The binder, a nanobody, covers a patch on an actinomycete tautomerase where a proline-containing loop lies beside a helix bearing both acidic and nonpolar side chains. The structures and the effects on binding are all computational predictions, and none has been measured experimentally.

Target sequence: MPVFTIDVPHGVSPDAKRTMMKAITDALHEAWPIPDTRGWLREYSADNVSQDGRIDAEPVRPVCSLEAPELSSLEAKRTVVQKIESAITAAYAGLANTAEVLVLINHYPLADVGWHAALQSDNPEIVEAIAALNAPPTPHAPYEISS

Starting nanobody: EVQLVESGGGLVQPGGSLRLSCAASGRTYSIALMAWYRQAPGKGRELVAGIIFDRYIKYADSVKGRFTISRDNAKNTLYLQMNSLRPEDTAVYYCVASSNMGVTLDQLVDDPSAYWGQGTLVTVSS

Here is the predicted structure of the unmutated complex.
């Protein structure tokens, strides 16, 4: 269940928000094909944002923070970062400093995420499916399990 | 909302082959688990084969080596290739899908949030 938050200034239209939030969700689904992607948009006045300790000294630099399971592919992460930057740039052109978008990727262990009063690590089939996202190119049959 | 429609069932001789299809529509990108279940006359629904994220595949022991599950994400379609069919494979075959990552493929029958197709009948008889 990936979660993302976007810290940005006010001023973007509702349609631009819908387009951006969908584009970011689609980018996440390419890297983590996991349902229940939760997106949060946090809008600030310039008086509530600082850059190097200075308030309102330059256009706001957007930040996007991701919470998602481990993904070891640097290429997949580069693609996610590029698509998120592109989506934010398209929405906030002229409203923010879109040349300085920051994307943070925070990985969570499946033992540290709870849903339906259980840990995600409690489902061995989900553990195996998520592990397969990071499987090295080793000839090994993680996709078929007999008991 | 997800809607599932099965096709490809029919009458076949023992040793024959069929390919089942399940066309998914609606919010299909949210689906984590997909499976084929079957129900023989007078019996409960049982898992035949399932797939999670196109990364994890499970088969019932009774069909292993004869059946192949696959998914075409571009067409939003789940397939079951059934080879070396036996009379005991006679059943109504159901496509099932869920976004509930708290359940295993065997537990989908008890998941109230799972989506089910209407079923397609497979009859294996001389």
């Amino acid at each position: 269940m990936p979660v993302f938050t976007i810290d940005v200034p006010h001023g973007v239209s509702p349609d631009a928000k819908r387009t951006m939030m969908k584009a970011i969700t689609d980018a996440l689904h390419e890297a983590w094909p996991i349902p229940d992607t939760r997106g949060w948009l946090r809008e600030y006045s310039a008086d509530n944002v600082s850059q190097d300790g200075r308030i309102d000294a330059e256009p706001v630099r957007p930040v996007c923070s991701l919470e998602a399971p481990e993904l070891s592919s640097l290429e997949a992460k580069r693609t996610v970062v590029q698509k998120i930057e592109s989506a934010i740039t398209a929405a906030y052109a002229g409203l923010a400093n879109t040349a300085e978008v920051l994307v943070l990727i925070n990985h969570y262990p499946l033992a540290d995420v709870g849903w339906h009063a259980a840990l995600q690590s409690d489902n061995p089939e989900i553990v195996e499916a998520i592990a397969a996202l990071n499987a090295p190119p080793t000839p090994h049959a993680p996709y078929e399990i007999s008991s | 909302e997800v809607q599932l429609v099965e096709s490809g069932g029919g009458l076949v001789q023992p040793g024959g082959s069929l390919r089942l299809s399940c066309a998914a529509s609606g919010r299909t990108y949210s689906i984590a688990l997909m499976a084929w279940y079957r129900q023989a006359p007078g019996k409960g629904r049982e898992l035949v084969a399932g797939i999670i994220f196109d990364r994890y595949i499970k088969y019932a022991d009774s069909v292993k080596g004869r059946f192949t599950i696959s998914r075409d994400n571009a067409k939003n379609t789940l397939y079951l290739q059934m080879n070396s069919l036996r009379p005991e494979d006679t059943a109504v075959y159901y496509c099932v899908a869920s976004s509930n990552m708290g359940v295993t493929l065997d537990q989908l029958v008890d998941d109230p949030s799972a989506y089910w197709g209407q079923g397609t009948l497979v009859t294996v008889s001389s």

Numbering is sequential along each chain and follows no antibody scheme. Mutations are always in the binder, and each design is compared with the best so far, the incumbent.

The first design changes Tyr56 to Phe in CDR2, and Asn100 to Gly and Val103 to Gln in CDR3. Tyr56 lies against target Glu125, Glu128, Ala129 and Ile145, Asn100 meets target Trp115, and the Val103 backbone bonds to target Asn123. The model expects binding to fall. The backbone bond survives, but the pose shifts and positions 56 and 100 release Glu125 and Trp115, which may explain the loss.

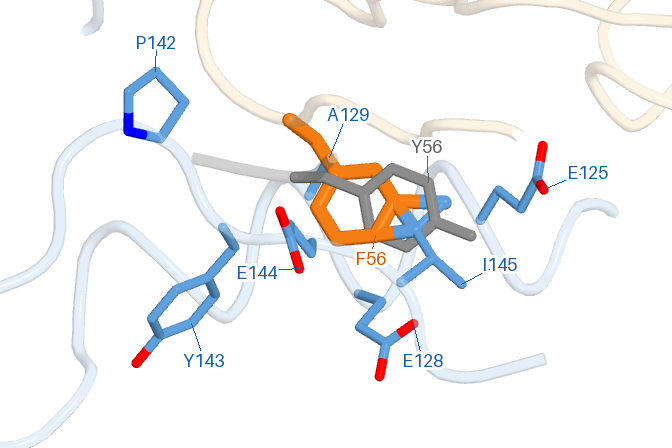
Tyr56 to Phe, with the old side chain gray, the new one orange, and target residues including Glu125, Glu128 and Ala129 blue. The close-ups each come from a single predicted structure, whose polar contacts are dashed; the description keeps to bonds found in a majority of the models.

In CDR2, Arg55 to Tyr is paired with Ile57 to Thr. Arg55 rests on target Ala132 and Leu133, while Ile57 grazes target residues 143 to 145. The pair makes predicted binding stronger and is kept. In a shifted pose, Tyr55 contacts target Pro33, Ala129 and Leu133 and hydrogen-bonds to the Ala129 backbone. Bridging loop and helix plausibly helps, although neither mutation is isolated.

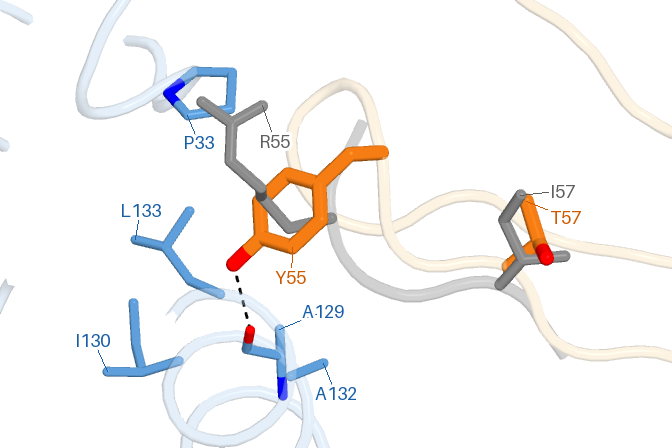
Arg55 to Tyr and Ile57 to Thr near target Pro33, Ala129 and Leu133, with the old binder overlaid on the new pose.

Tyr55 to Arg replaces that bridging residue, alongside Thr57 to Glu, at a position without steady contacts, and Val103 to Ile, beside target Asn123. With these, the binder likely ranks below the incumbent in predicted binding. Arg55 returns to target Ala132 and Leu133, and binder Tyr29 and Asp54 lose hydrogen bonds, so the cost may be distributed.

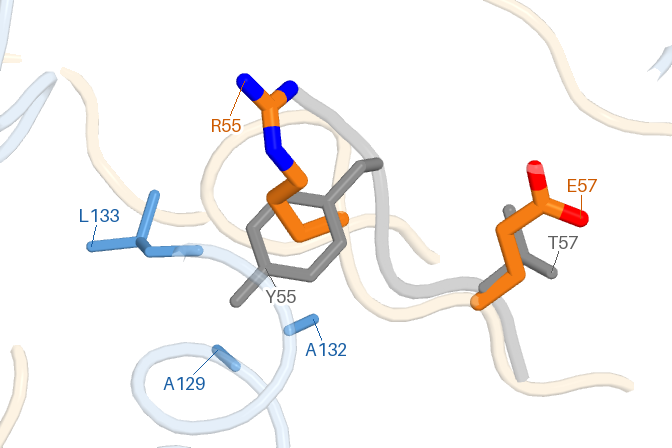
Tyr55 to Arg and Thr57 to Glu, with target Ala129, Ala132 and Leu133.

The next design combines Asp54 to Tyr, Tyr55 to Gly and Met101 to Ser. Next to the bridging Tyr55, Asp54 hydrogen-bonds to target His29 and Pro33, while Met101 in CDR3 nestles against target Met1, Trp115 and Ile126. The combination is predicted to leave the binder bound far less tightly. No reliable pose emerges, perhaps because two large contacting side chains disappear together.

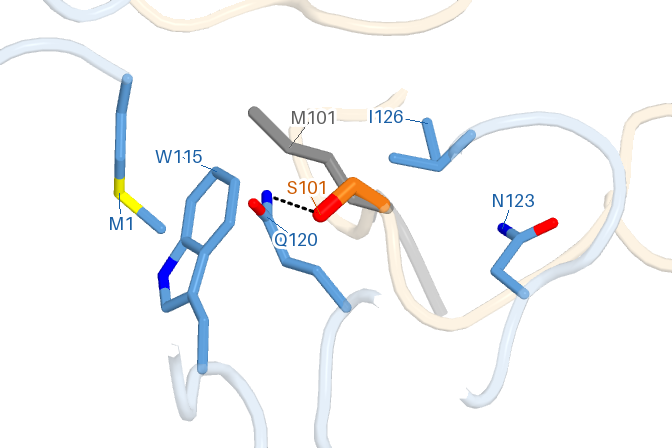
Met101 to Ser, with target Met1, Trp115 and Ile126.

Tyr29 to Arg in CDR1 accompanies Tyr55 to Phe and Tyr56 to Glu. These tyrosines hydrogen-bond to target Asp36, Ala129 and Glu128, respectively. When the mutations go in, computed affinity falls sharply. Arg29 gains a salt bridge to target Asp26, but Phe55 lacks the hydrogen bond, Glu56 approaches target Glu128, and binder Lys58 loses its salt bridge to target Glu125. Repulsion from the acidic helix probably contributes.

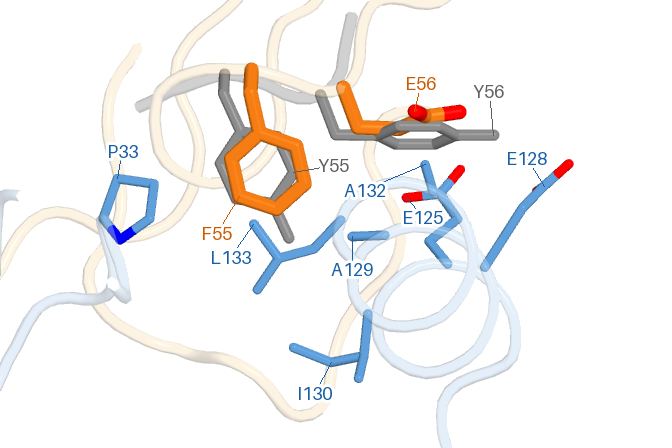
Tyr55 to Phe and Tyr56 to Glu, with target Pro33, Glu125, Glu128 and Ala129.

Asp54 to Phe and Tyr55 to Arg replace two residues touching target Pro33, while Gly102 to Ser alters one that skims target Asn123. The change seems to help predicted binding, and all three mutations carry forward. Phe54 keeps the backbone bond to Pro33 and spreads over target His29, Pro33, Ile34 and Pro35. Arg55 retains only Pro33, and Ser102 makes glancing contacts. An aromatic ring on this largely nonpolar stretch is a plausible, though not isolated, source of the gain.

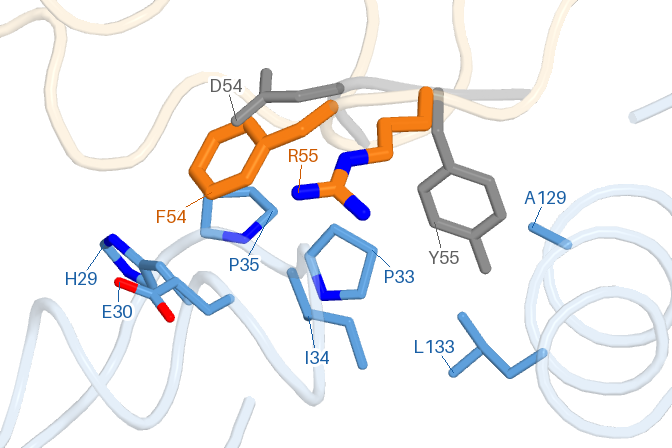
Asp54 to Phe and Tyr55 to Arg, with target His29, Pro33, Ile34 and Pro35.

Ile52 to Trp enlarges a CDR2 residue seated on target Glu125 and Ala129. The model expects binding to fall steeply. Trp52 hydrogen-bonds to Glu125 and reaches target Ile126, but binder Phe53 loses target Ile126 and Ile130, and binder Phe54 loses target His29. The bulky indole appears to displace its neighbours.

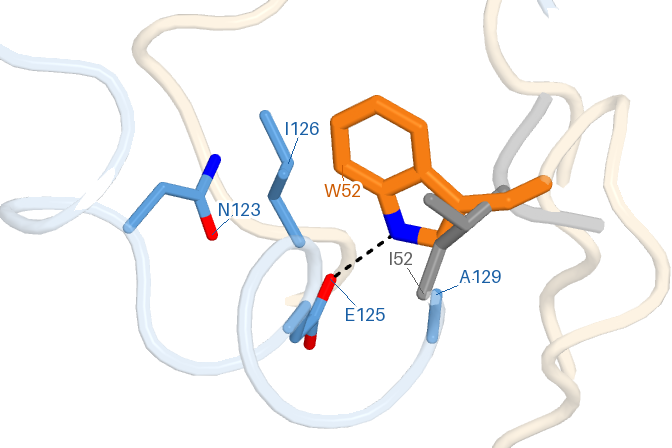
Ile52 to Trp, with target Glu125, Ile126 and Ala129.

Ala32 to Ser, Thr57 to Leu and Met101 to Gly come together. Ala32 and Thr57 only brush the target, whereas Met101 leans on target Met1 and Trp115. The set makes predicted binding much weaker, and the binder cannot be placed with confidence. Loss of the methionine is the likeliest cause, though the others may contribute.

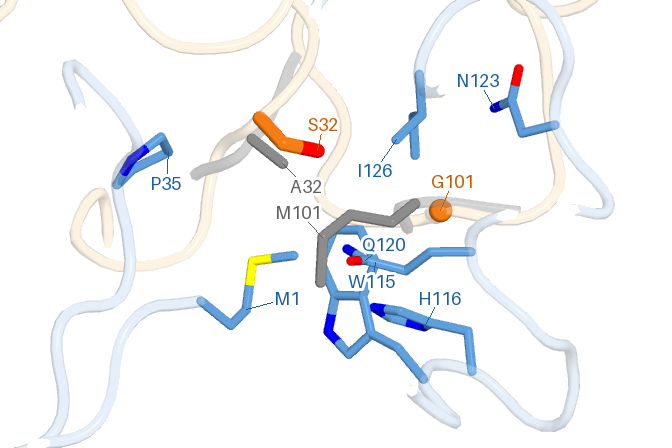
Met101 to Gly and Ala32 to Ser, with target Met1, Pro35 and Trp115.

Ser30 to Thr alters a light CDR1 contact with target Pro35 and Asp36, and Phe54 to Leu replaces the ring covering target His29 and the loop. With both, the binder is expected to rank below the incumbent. Leu54 keeps the same partners, Thr30 has no steady contact, and binder Tyr56 loses its hydrogen bond to target Glu128. Leucine may cover the loop less fully.

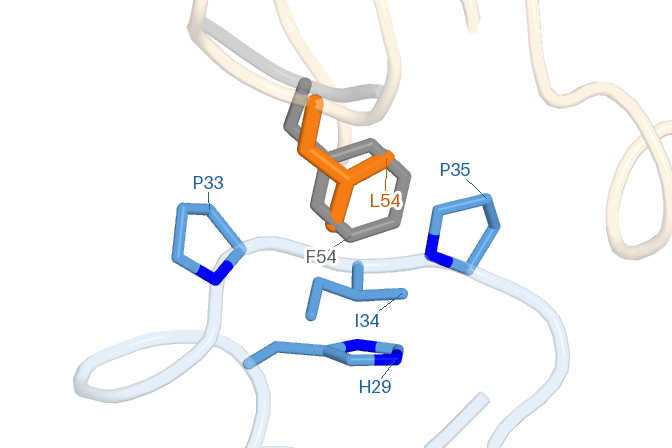
Phe54 to Leu, with target His29, Pro33, Ile34 and Pro35.

Ile52 to Pro and Asn100 to Val change residues touching the target helix and target Trp115, respectively. By the model's estimate, they probably leave the binder holding on far less tightly. No dependable pose is found, so contacts cannot explain the result, although proline may distort CDR2.

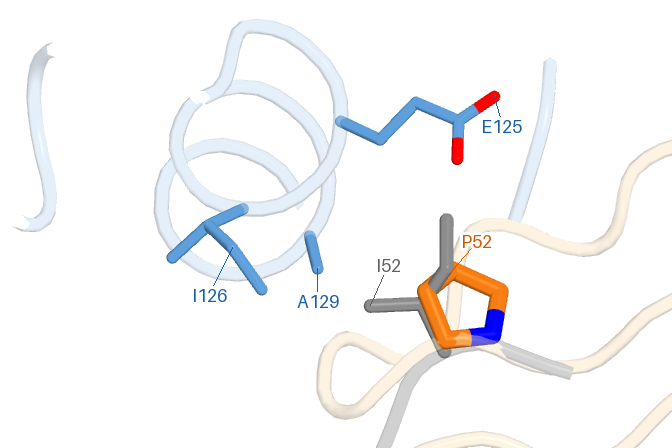
Ile52 to Pro, overlaid on the earlier pose, with target Glu125, Ile126 and Ala129.

Ser99 to Arg changes a CDR3 residue in faint contact with target Trp115. When it enters the binder, predicted affinity rises, and this design becomes the incumbent. Arg99 is equally marginal at Trp115, while binder Ser30 now settles against target Asp36. The local contacts do not explain the gain, which may be indirect.

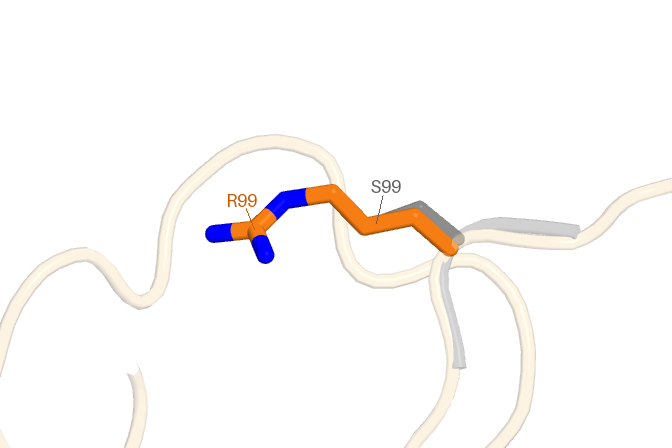
Ser99 to Arg, with no target residue near enough to draw.

Ile31 to Met, Phe54 to Ile and Met101 to Ile span all three CDRs. Ile31 grazes target Pro35, Phe54 covers the loop, and Met101 contacts target Met1, Trp115 and Ile126. The change seems to hurt modelled binding badly. Ile54 loses target His29 and the backbone bond to target Pro33, and Ile101 exchanges Met1 for target Gln120. Beta-branched side chains may fit these sites poorly.

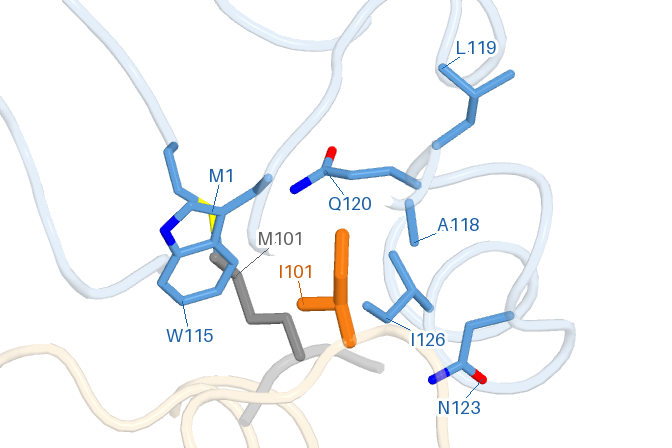
Met101 to Ile, with target Met1, Trp115, Gln120 and Ile126.

Two reversions, Arg99 to Ser and Ser102 to Gly, join Val103 to Ile. Arg99 and Ser102 touch the target only lightly, and Val103 bonds to target Asn123 through its backbone. The model expects a large fall in binding. That bond persists, but binder Ser30 leaves target Asp36 and binder Met101 leaves target Ile126, suggesting that these CDR3 residues help position others.

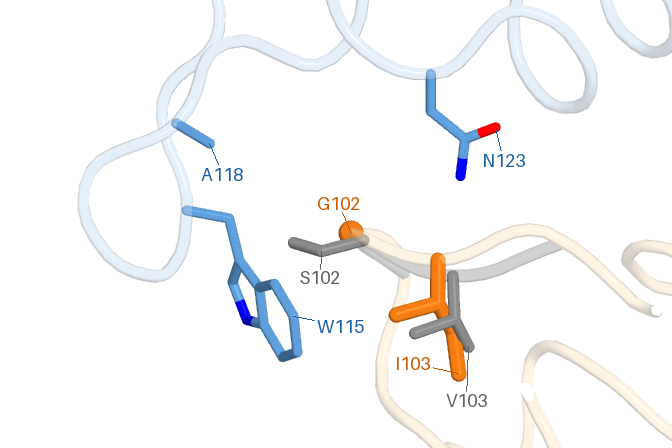
Ser102 to Gly and Val103 to Ile, with target Trp115, Ala118 and Asn123.

Phe54 to Arg replaces the ring on the target loop, and Tyr56 to Trp replaces the ring on target Glu128, Ala129 and Ala132. Together they make predicted binding far weaker. Arg54 keeps only target Pro33, while Trp56 gives up Glu128 and reaches Pro33 and target Leu133. Binder Ile52, Phe53 and Lys58 also lose contacts, consistent with a poorer fit across CDR2.

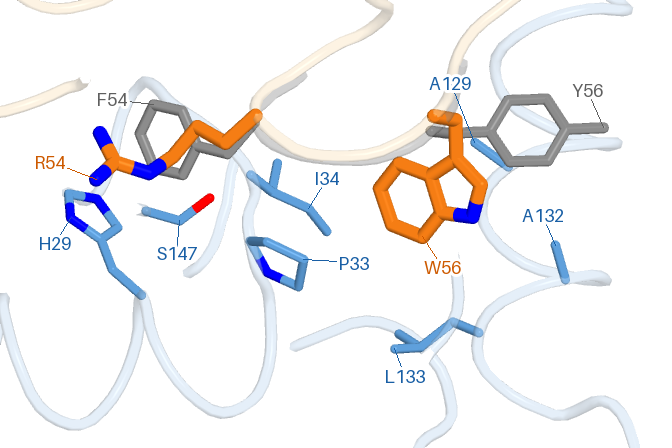
Phe54 to Arg and Tyr56 to Trp, with target His29, Pro33, Ala129 and Leu133.

Ser102 to Pro alters a residue lightly touching target Trp115, Ala118 and Asn123. With it, the binder likely ranks far below the incumbent in computed binding. Pro102 sits against Ala118, so the contacts offer little explanation. Proline may strain the backbone between binder residues 101 and 103, which both bond to Asn123.

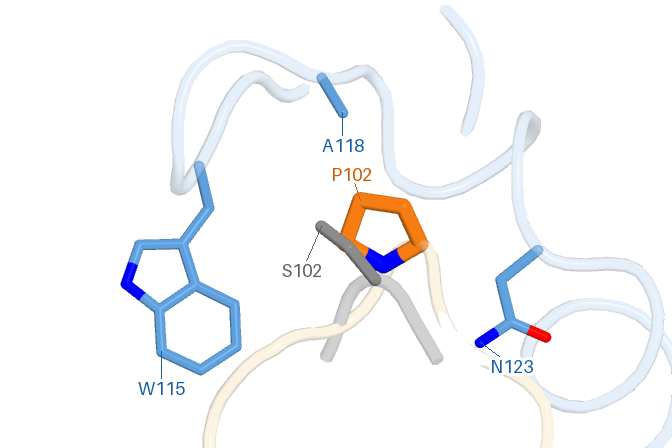
Ser102 to Pro, with target Trp115, Ala118 and Asn123.

Asn100 to Val now appears alone, at a position that just brushes target Trp115. It is predicted to leave the binder much less tightly bound. Val100 skims Trp115 and target His116, and binder Tyr56 loses its hydrogen bond to target Glu128. So small a local change hints at an effect on CDR3 shape.

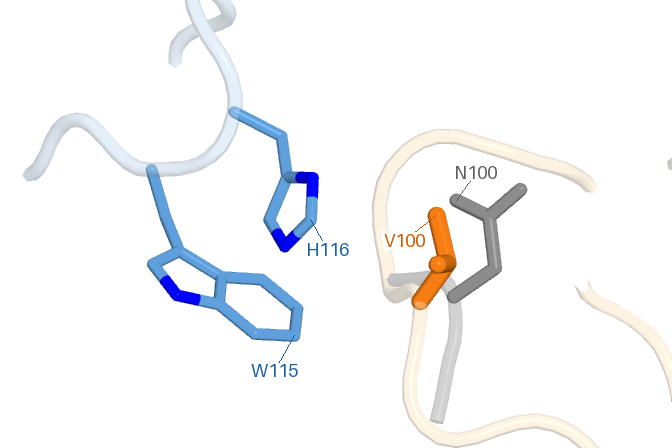
Asn100 to Val, with target Trp115 and His116.

Phe53 to Glu replaces a CDR2 ring enclosed by target Met1, Ile34, Pro35, Ile126, Ala129 and Ile130. When glutamate goes in, predicted affinity drops steeply, and no credible pose remains. This nonpolar pocket probably cannot compensate for burying a charge.

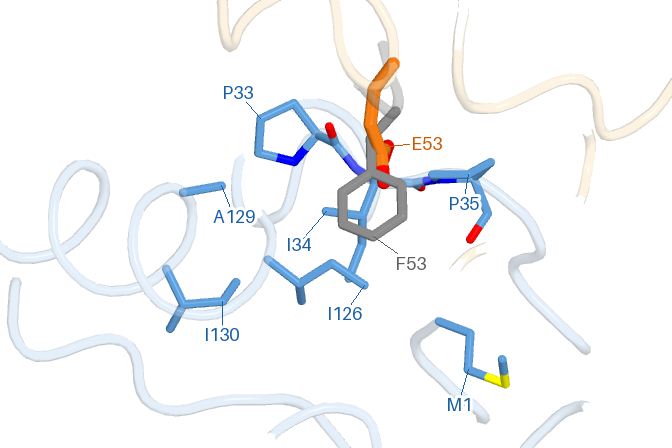
Phe53 to Glu, with target Met1, Ile34, Pro35, Ile126 and Ile130.

The best design is the one that introduces Ser99 to Arg. It also carries Asp54 to Phe, Ile57 to Thr and Gly102 to Ser, has a confidently modelled interface, and is predicted to bind far better than the starting nanobody.

Final sequence: EVQLVESGGGLVQPGGSLRLSCAASGRTYSIALMAWYRQAPGKGRELVAGIIFFRYTKYADSVKGRFTISRDNAKNTLYLQMNSLRPEDTAVYYCVASRNMSVTLDQLVDDPSAYWGQGTLVTVSS

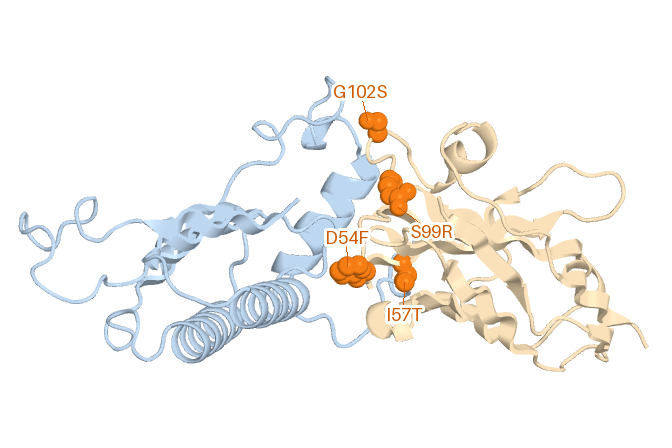
The final complex, with the target pale blue, the binder pale orange, and side chains that differ from the start as orange spheres.

The predictions favor a binder whose CDR2 presents aromatic rings: Phe53 in the nonpolar pocket between loop and helix, Phe54 over target His29 and Pro33 to Pro35, and Tyr56 bonded to target Glu128. A medium-sized Ile52 fits against the helix, and binder Lys58 pairs with target Glu125 and Glu128. In CDR3, they favor the flexible, nonpolar Met101 against target Met1, Trp115 and Ile126, with backbone bonds from binder residues 101 and 103 to target Asn123 and from 105 to target Glu125. Binder Arg99, Asn100 and Ser102 are preferred despite little direct contact.

The predictions argue against glutamate at binder position 53, tryptophan at 52, valine at 100 and proline at 102. Less directly, since the evidence comes from combined mutations, they also disfavor an acid at 56, replacing the ring at 54, and short or beta-branched side chains at 101.